# Helix and loop contacts in a minibinder for a DUF192 protein

How does a small protein hold on to a surface where exposed aromatic rings lie among charged side chains, mostly on loops? The rings offer something to bury, but covering them risks stripping water from charges that then need partners. That was the problem posed by our target, a DUF192 domain-containing protein from Sphingomonadales.

The target sequence: MMTALFKPLGFKPFGLVAALALVACNGETAEATPEPTATAGETAANDNVDPDSGLEVIDVTVTTDEGTHTFRTEVAATDQQKARGMMFRSEMAPDTAMLFPYEAPRDLGFWMRNVSLELDIIFIAQDGTIINIEAGEPYNEESVFSEAPAIAVLELLGGTSAELGIEPGDTVSWEQ

The starting minibinder, 70 residues long: MSEEEKERRRRELFRKDFEIAKEFVRKLEAEGVKGVPLSLDYDVKKDGSIHINIDPKYIELFKKFYEENR

Modelled complex:
């Protein structure tokens, strides 16, 4: 079901797109979205929001056999934020990331249209393990896909996974 | 059909639908629409349903394009 804002999707039932699917999607799924935001009131304030992008920021940790690595991570939580992703960004600090979380496991596809950065695209299973890691070359419109249903994607600056020894089967964790 | 085969068929259908959605974005941009964002995902619990995130004013056009290209 679309978790869509009225704006991006407009279709009520995706079943109509699949033609004979009478899903009617009356039940718009996409309930129960885990909150990506720390609960906090407006305490010290903007620590959990990137001032340039306005996205929520959290720590995401990757655990390998050799140790742990923590990234300051912008969260693309809404459909519109996910659709934009890293488009039009000209730089990315090597200890930062972008997380694309979903409410339930899904087949996912990504491409590098309008992305000038080289990226590592990491598909994450529901249990937090890395399914596959794909290289995103600048502006490459060839699709990369999750090899199994994923509940999130983590994007790092290209080459970071190789440098840190991050591999399929390693664990990614973050607090909701 | 085995669960493994069902999952393979679902992924194949998703990947084909993703390519159709990409072609739609390219068509819009070739016609002068700028910076069209696209997000597409496939709920594993629904047979063949797709979730597409595009500006609502293009949804009916996408549905027509999808039916012509599926």
């Amino acid at each position: 079901m679309m978790t869509a804002l009225f704006k991006p999707l407009g279709f009520k039932p995706f079943g109509l797109v699949a033609a004979l699917a009478l899903v009617a999607c009356n039940g718009e799924t996409a309930e129960a979205t885990p909150e990506p935001t720390a609960t906090a009131g407006e305490t010290a304030a903007n620590d959990n929001v990137d001032p340039d992008s306005g996205l929520e920021v959290i720590d995401v940790t990757v655990t390998t056999d050799e140790g742990t690595h923590t990234f300051r991570t912008e969260v693309a939580a809404t459909d519109q934020q996910k659709a934009r992703g890293m488009m039009f960004r000209s730089e990315m600090a090597p200890d930062t990331a972008m997380l694309f979380p979903y409410e339930a496991p899904r087949d996912l596809g990504f491409w590098m249209r309008n992305v000038s950065l080289e990226l590592d695209i990491i598909f994450i299973a529901q249990d937090g393990t890395i399914i596959n890691i794909e290289a995103g070359e600048p502006y490459n419109e060839e699709s990369v896909f999750s090899e199994a249903p994923a509940i999130a994607v983590l994007e790092l600056l290209g080459g970071t996974s190789a440098e840190l020894g991050i591999e399929p089967g390693d664990t990614v964790s973050w607090e909701q | 059909m085995s669960e493994e085969e069902k999952e393979r068929r679902r992924r194949e259908l998703f990947r084909k639908d993703f390519e159709i959605a990409k072609e739609f974005v390219r068509k819009l941009e070739a016609e002068g629409v700028k910076g069209v964002p696209l997000s597409l995902d496939y709920d594993v619990k629904k047979d063949g349903s797709i979730h597409i995130n595009i500006d609502p004013k293009y949804i009916e056009l996408f549905k027509k394009f999808y039916e012509e290209n599926r």

Every structure and effect described here came from computational prediction and assessment of the interface, with nothing measured. Mutations were always in the binder, and each mutant was built from, and compared with, the best design so far.

## The first helix and the target's Asp107 loop

The first mutant changed Phe14 to Ile and Asp41 to Asn. Phe14, on the binder's first helix, had rested against target Asp107, Leu108, Gly109 and Phe145, while Asp41, in the following loop, had formed a salt bridge with target Arg106. The predicted effect was strongly negative. No reliable binding pose emerged, so the loss of the ring, the charge or both could have been responsible.

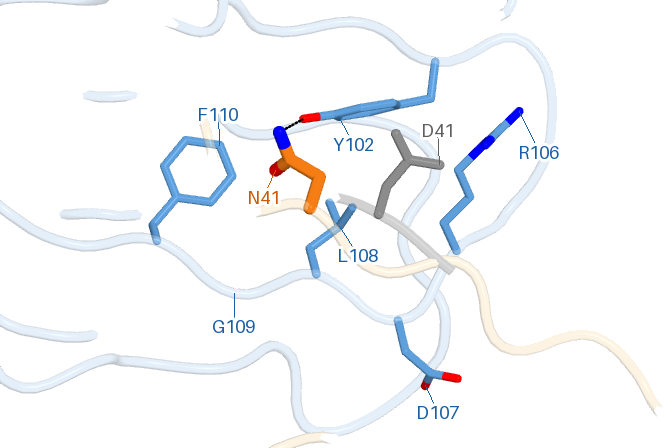
Binder Asp41 to Asn near target Arg106 and Asp107, with the old side chain gray, the new one orange and target residues blue. In every panel, a dashed line is a polar contact in that particular model; the text counts only contacts that most of the models share.

Next, Phe14 to Asn came with Pro37 to Gln, replacing the same ring and a loop proline that had leaned on target Ala83. Here too the predicted effect was large and negative. The binder could not be placed with confidence; plausibly, a small amide was a poor cover for the target's leucine and phenylalanine.

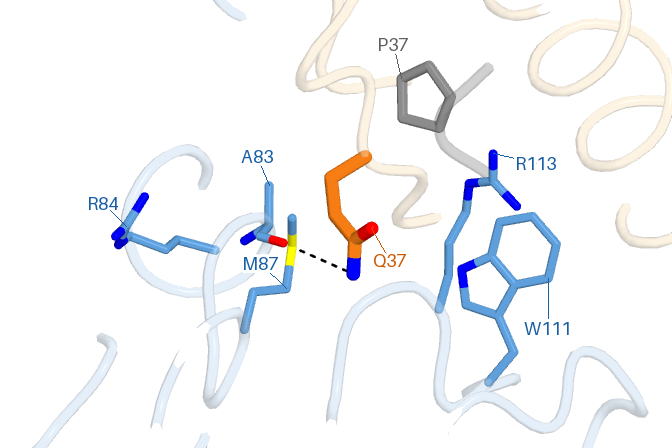
Binder Pro37 to Gln, with target Ala83, Arg84 and Met87.

Phe14 to Ser was paired with Ile54 to Leu, at a loop position with no regular target partner. The predicted effect was negative. In a shifted pose, Ser14 reached only target Asp107, Leu54 grazed target Met2, and binder Tyr42 stopped packing against target Asp107. Serine was probably too short to span the patch.

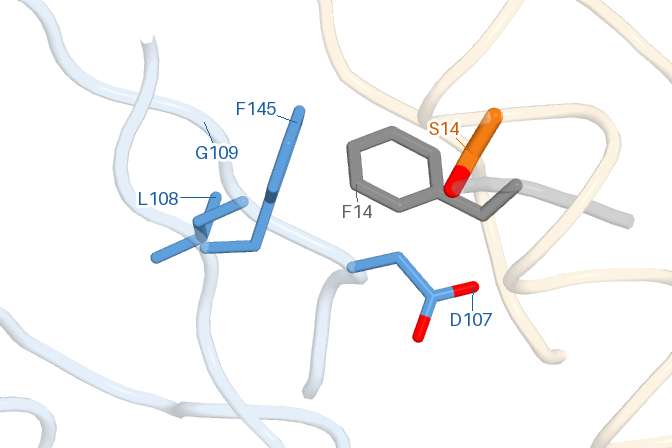
Binder Phe14 to Ser beside target Asp107, Leu108, Gly109 and Phe145.

## The binder's loop and the charged helix positions

In the loop, Gly35 to Asp accompanied Tyr42 to Phe. The glycine had brushed target Asn114, and the tyrosine had lain against target Asp107, their backbones hydrogen bonded. This pair had a positive predicted effect, and both mutations were carried forward. The binder took a different pose, in which neither new residue held a consistent contact, so their contacts did not explain the gain.

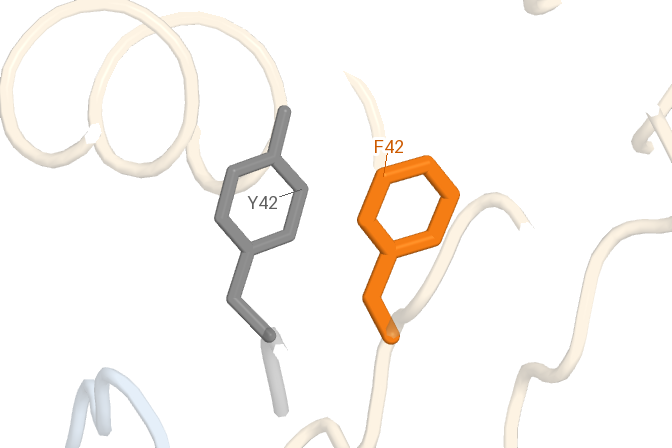
Binder Tyr42 to Phe, with the old binder overlaid on the new pose and no target residue near enough to draw.

On that background came Arg15 to Leu and Glu29 to Ser, both in the first helix. Arg15 had touched target Phe145, hydrogen bonded to the backbone of Ser146 and formed a salt bridge with Glu147; Glu29 had paired with target Arg113. The predicted effect was sharply negative, and no dependable pose was found. Neither replacement could form a salt bridge, which may have been the cause.

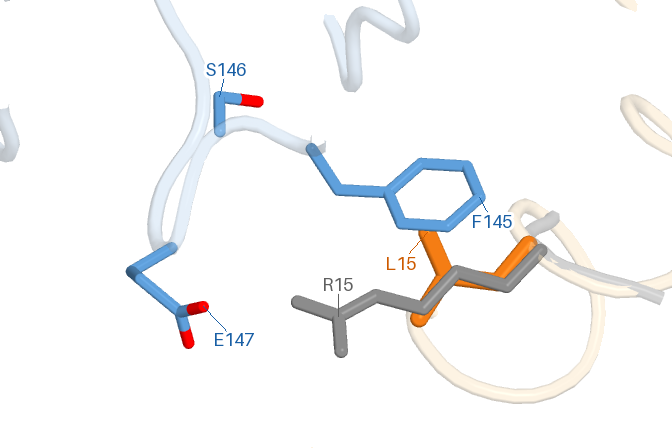
Binder Arg15 to Leu, laid onto the earlier pose, near target Phe145, Ser146 and Glu147.

Arg15 to Tyr revisited that position, together with Leu38 to Arg. In the binder's loop, Leu38 had nestled against target Met87 and Arg113, its backbone hydrogen bonded to target Ala83 and Trp111. The prediction showed a negative effect. Tyr15 kept contact with target Phe145 but lacked arginine's polar links. Arg38 retained the bond to target Ala83 and otherwise met Asn114, perhaps steered away from target Arg113 by their like charges.

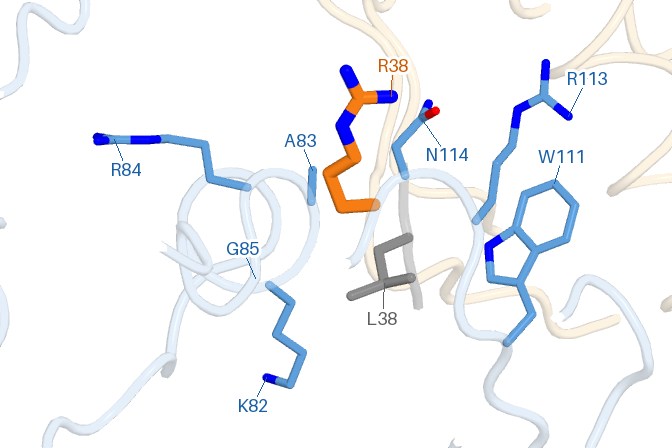
Binder Leu38 to Arg among target Ala83, Trp111, Arg113 and Asn114.

Glu29 to Gln and Leu38 to Tyr both altered neighbors of target Arg113. Their predicted effect came out negative. The pose shifted, Gln29 offered a hydrogen bond in place of the salt bridge, and Tyr38 touched only target Met87. New hydrogen bonds from binder Arg26 and Phe42 apparently did not make up for the lost charge pairing and backbone bonds.

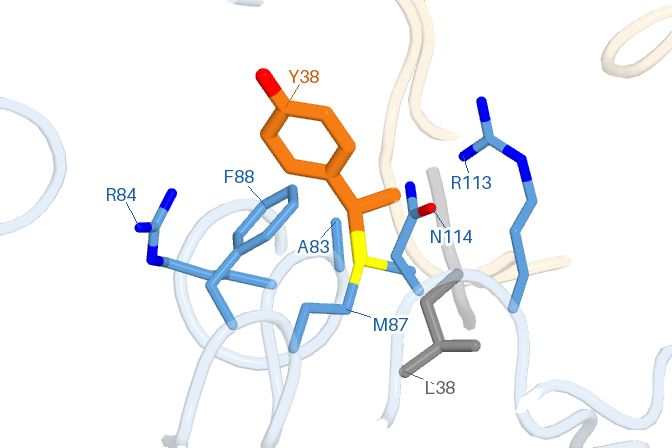
Binder Leu38 to Tyr near target Ala83, Met87 and Arg113, with the old binder overlaid on the new pose.

## Around the target's Phe145 and Trp111

Another mutant combined Phe14 to Arg with Val36 to Glu. The ring still spanned its original patch, while the loop valine had only skimmed target Met87 and Arg113. A large negative effect was predicted. Arg14 touched just target Asp107, Glu36 found no lasting partner, and binder Arg10 lost its salt bridge to that aspartate. A nearby acid, it seemed, did not make this nonpolar patch suitable for arginine.

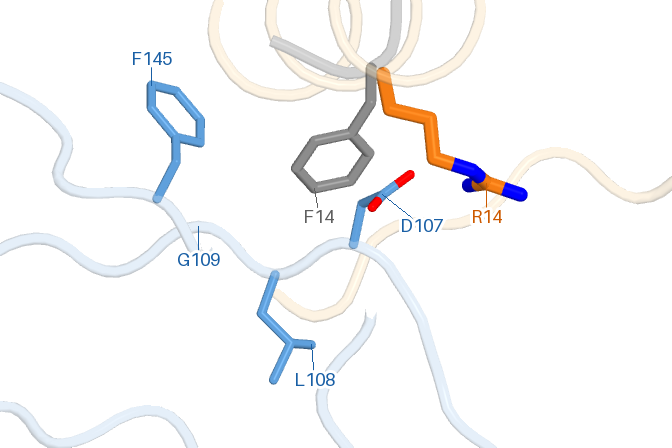
Binder Phe14 to Arg, with target Asp107, Leu108, Gly109 and Phe145.

One helical turn along, Phe18 to Leu was tried with His51 to Tyr. Phe18 had covered target Gly109, Ser143 and Phe145, and His51, in the loop, had lightly touched target Asp79. The predicted effect was heavily negative. The pose moved, leaving Leu18 with only target Phe145 and Tyr51 against target Thr3. Despite new loop contacts with the target's N-terminus, binder Arg15 and Glu19 lost their polar links. A flat ring lying over glycine may have helped seat the whole helix.

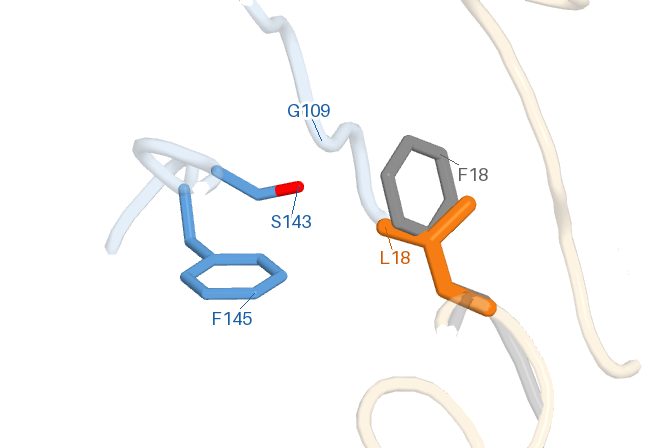
Binder Phe18 to Leu beside target Gly109, Ser143 and Phe145, with the old binder overlaid on the new pose.

Phe14 to Met and Leu38 to Val kept both positions hydrophobic, one facing target Phe145 and the other target Met87. The effect was predicted to be strongly negative. In a shifted pose, Met14 reached target Asp107 and Phe145 but missed Leu108 and Gly109, and Val38 kept only its backbone bond to target Trp111. Shape and reach probably mattered as well as greasiness.

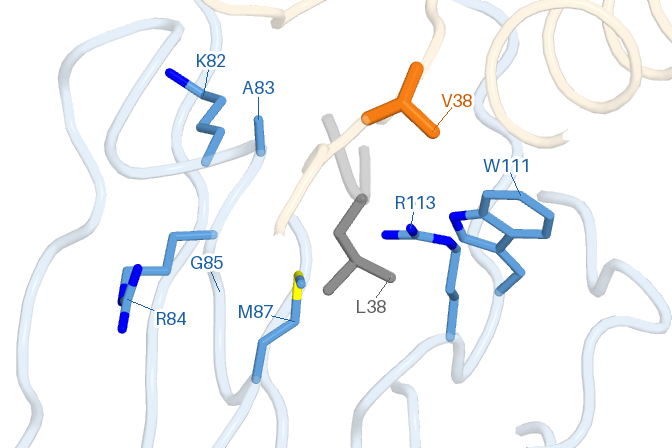
Binder Leu38 to Val among target Ala83, Met87, Trp111 and Arg113.

Phe14 to Met then appeared with Arg26 to Gln. Farther along the helix, Arg26 had lain against target Trp111 and formed a salt bridge with target Glu141. Again the predicted effect was very negative, this time without a trustworthy pose. Weakening separate holds along one helix might have unseated it.

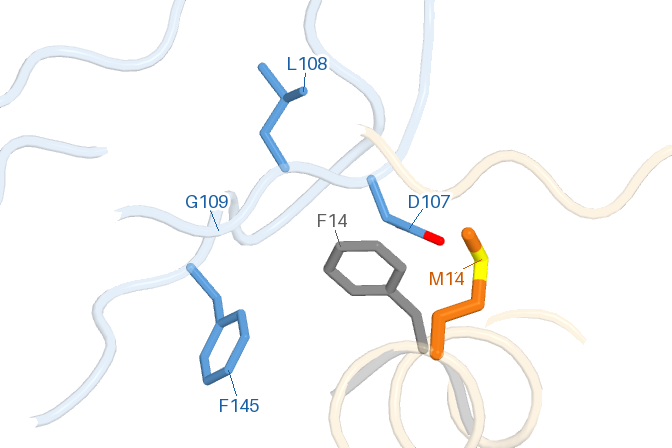
Binder Phe14 to Met, laid onto the earlier pose, near target Asp107, Leu108, Gly109 and Phe145.

What about Arg15 to Val with Val36 to Gln? The arginine had engaged the target from Phe145 to Glu147, whereas Val36 sat at the fringe of the interface. The predicted effect proved negative. Val15 still met target Phe145, Gln36 had no stable contact, and binder Arg11 gained a hydrogen bond to the backbone of target Glu147. As with tyrosine, packing alone seemed an incomplete substitute for arginine.

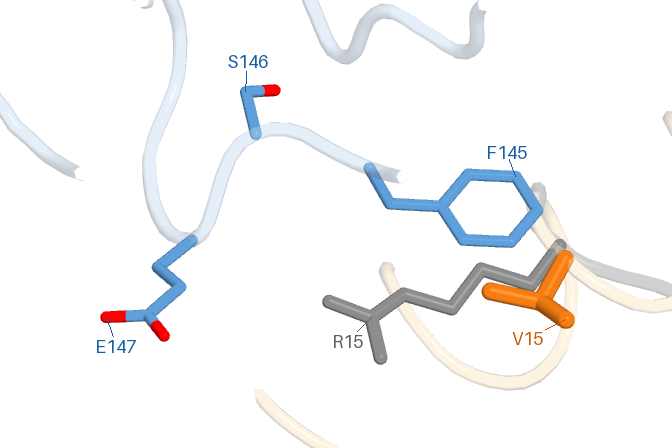
Binder Arg15 to Val, with target Phe145, Ser146 and Glu147.

## Around the target's Ala83, Arg106 and Asp107

Back in the loop, Asp35 to Asn was joined by Ser39 to Met. Asp35 had lacked a steady partner, and Ser39 had only grazed target Lys82, Ala83 and Phe110. The predicted effect was about neutral, and neither mutation was kept. Met39 packed against those residues and target Phe100, and the backbone of binder Phe42 bonded to target Arg106. Why the added contacts brought no gain was unclear.

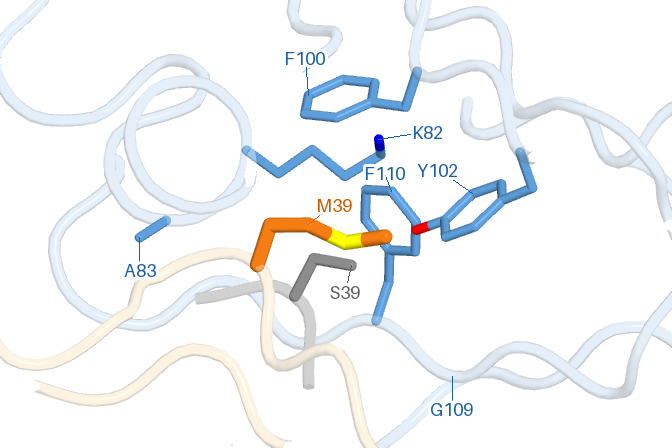
Binder Ser39 to Met among target Lys82, Ala83, Phe100 and Phe110.

Arg10 to Asn and Phe14 to His changed neighboring helical turns facing target Asp107. Arg10 had formed a salt bridge there and touched target Pro149. Together they had a negative predicted effect. Asn10 made no persistent contact, while His14 hydrogen bonded to target Asp107 without phenylalanine's packing. The pose shifted and binder Leu38 lost its hold on target Ala83 and Met87, suggesting that the disturbance spread to the loop.

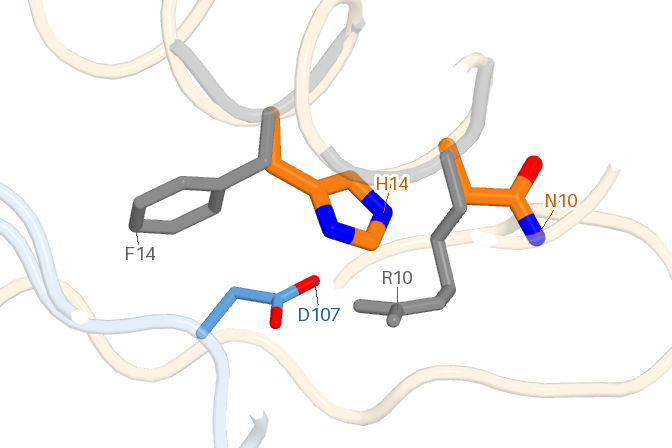
Binder Arg10 to Asn and Phe14 to His near target Asp107, with the old binder overlaid on the new pose.

Ser39 to Asp came with Ile50 to Leu, at loop positions where the serine had made only glancing contacts and the isoleucine no steady ones. The predicted effect was positive, and both mutations were kept. In a different pose, Asp39 formed a salt bridge with target Arg106, although it also sat near the like charge of target Asp79. Leu50 lay against target Phe6, their backbones hydrogen bonded. Either new attachment, or the rearrangement itself, could have supplied the gain.

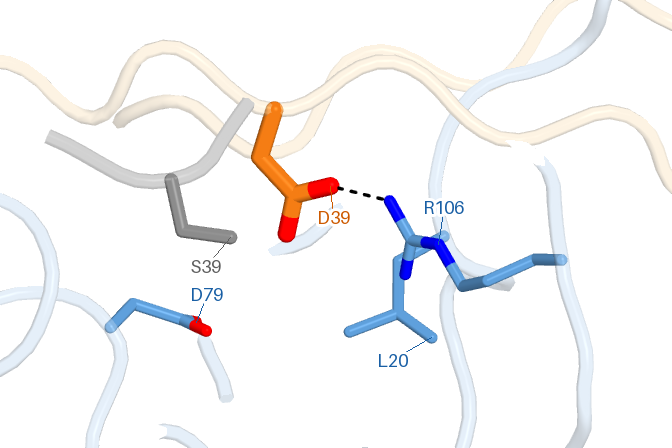
Binder Ser39 to Asp near target Leu20, Asp79 and Arg106, with the old binder overlaid on the new pose.

## The whole interface

That mutant was the best design overall, carrying Gly35 to Asp, Ser39 to Asp, Tyr42 to Phe and Ile50 to Leu. Relative to the start, the predicted effect was strongly positive, and the interface was modelled with confidence.

Its sequence: MSEEEKERRRRELFRKDFEIAKEFVRKLEAEGVKDVPLDLDFDVKKDGSLHINIDPKYIELFKKFYEENR

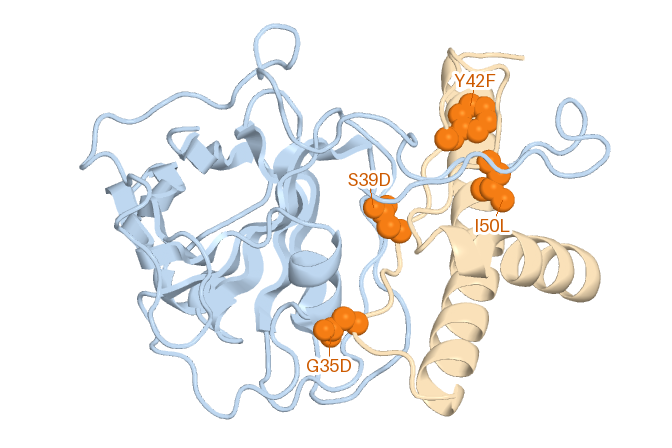
The final complex, with the target pale blue, the binder pale orange and side chains that differ from the start as orange spheres.

So what did this target want? The predictions favored phenylalanines at binder positions 14 and 18, together covering target Leu108, Gly109 and Phe145. Around them they favored complementary charges: binder Arg10, Arg15, Arg26 and Glu29 facing target Asp107, Glu147, Glu141 and Arg113, respectively. Binder Glu19, Lys22 and Val25 added contacts around target Ser143 and Trp111, but were never varied.

In the binder's loop, the favored design had leucines at 38 and 50, against target Trp111 and Phe6, and acids at 39 and 41, beside target Arg106. In its final pose, binder Asp35 also paired with target Arg84, and the second helix lay along the target's N-terminal residues.

Because mutations came in pairs, each single-position preference remained an inference. With that caution, the predictions favored preserving the first helix's binding face and exploring the loop, while avoiding replacements for Phe14, Phe18 or Leu38, even hydrophobic ones, and any trade of the helix's salt bridges for uncharged side chains.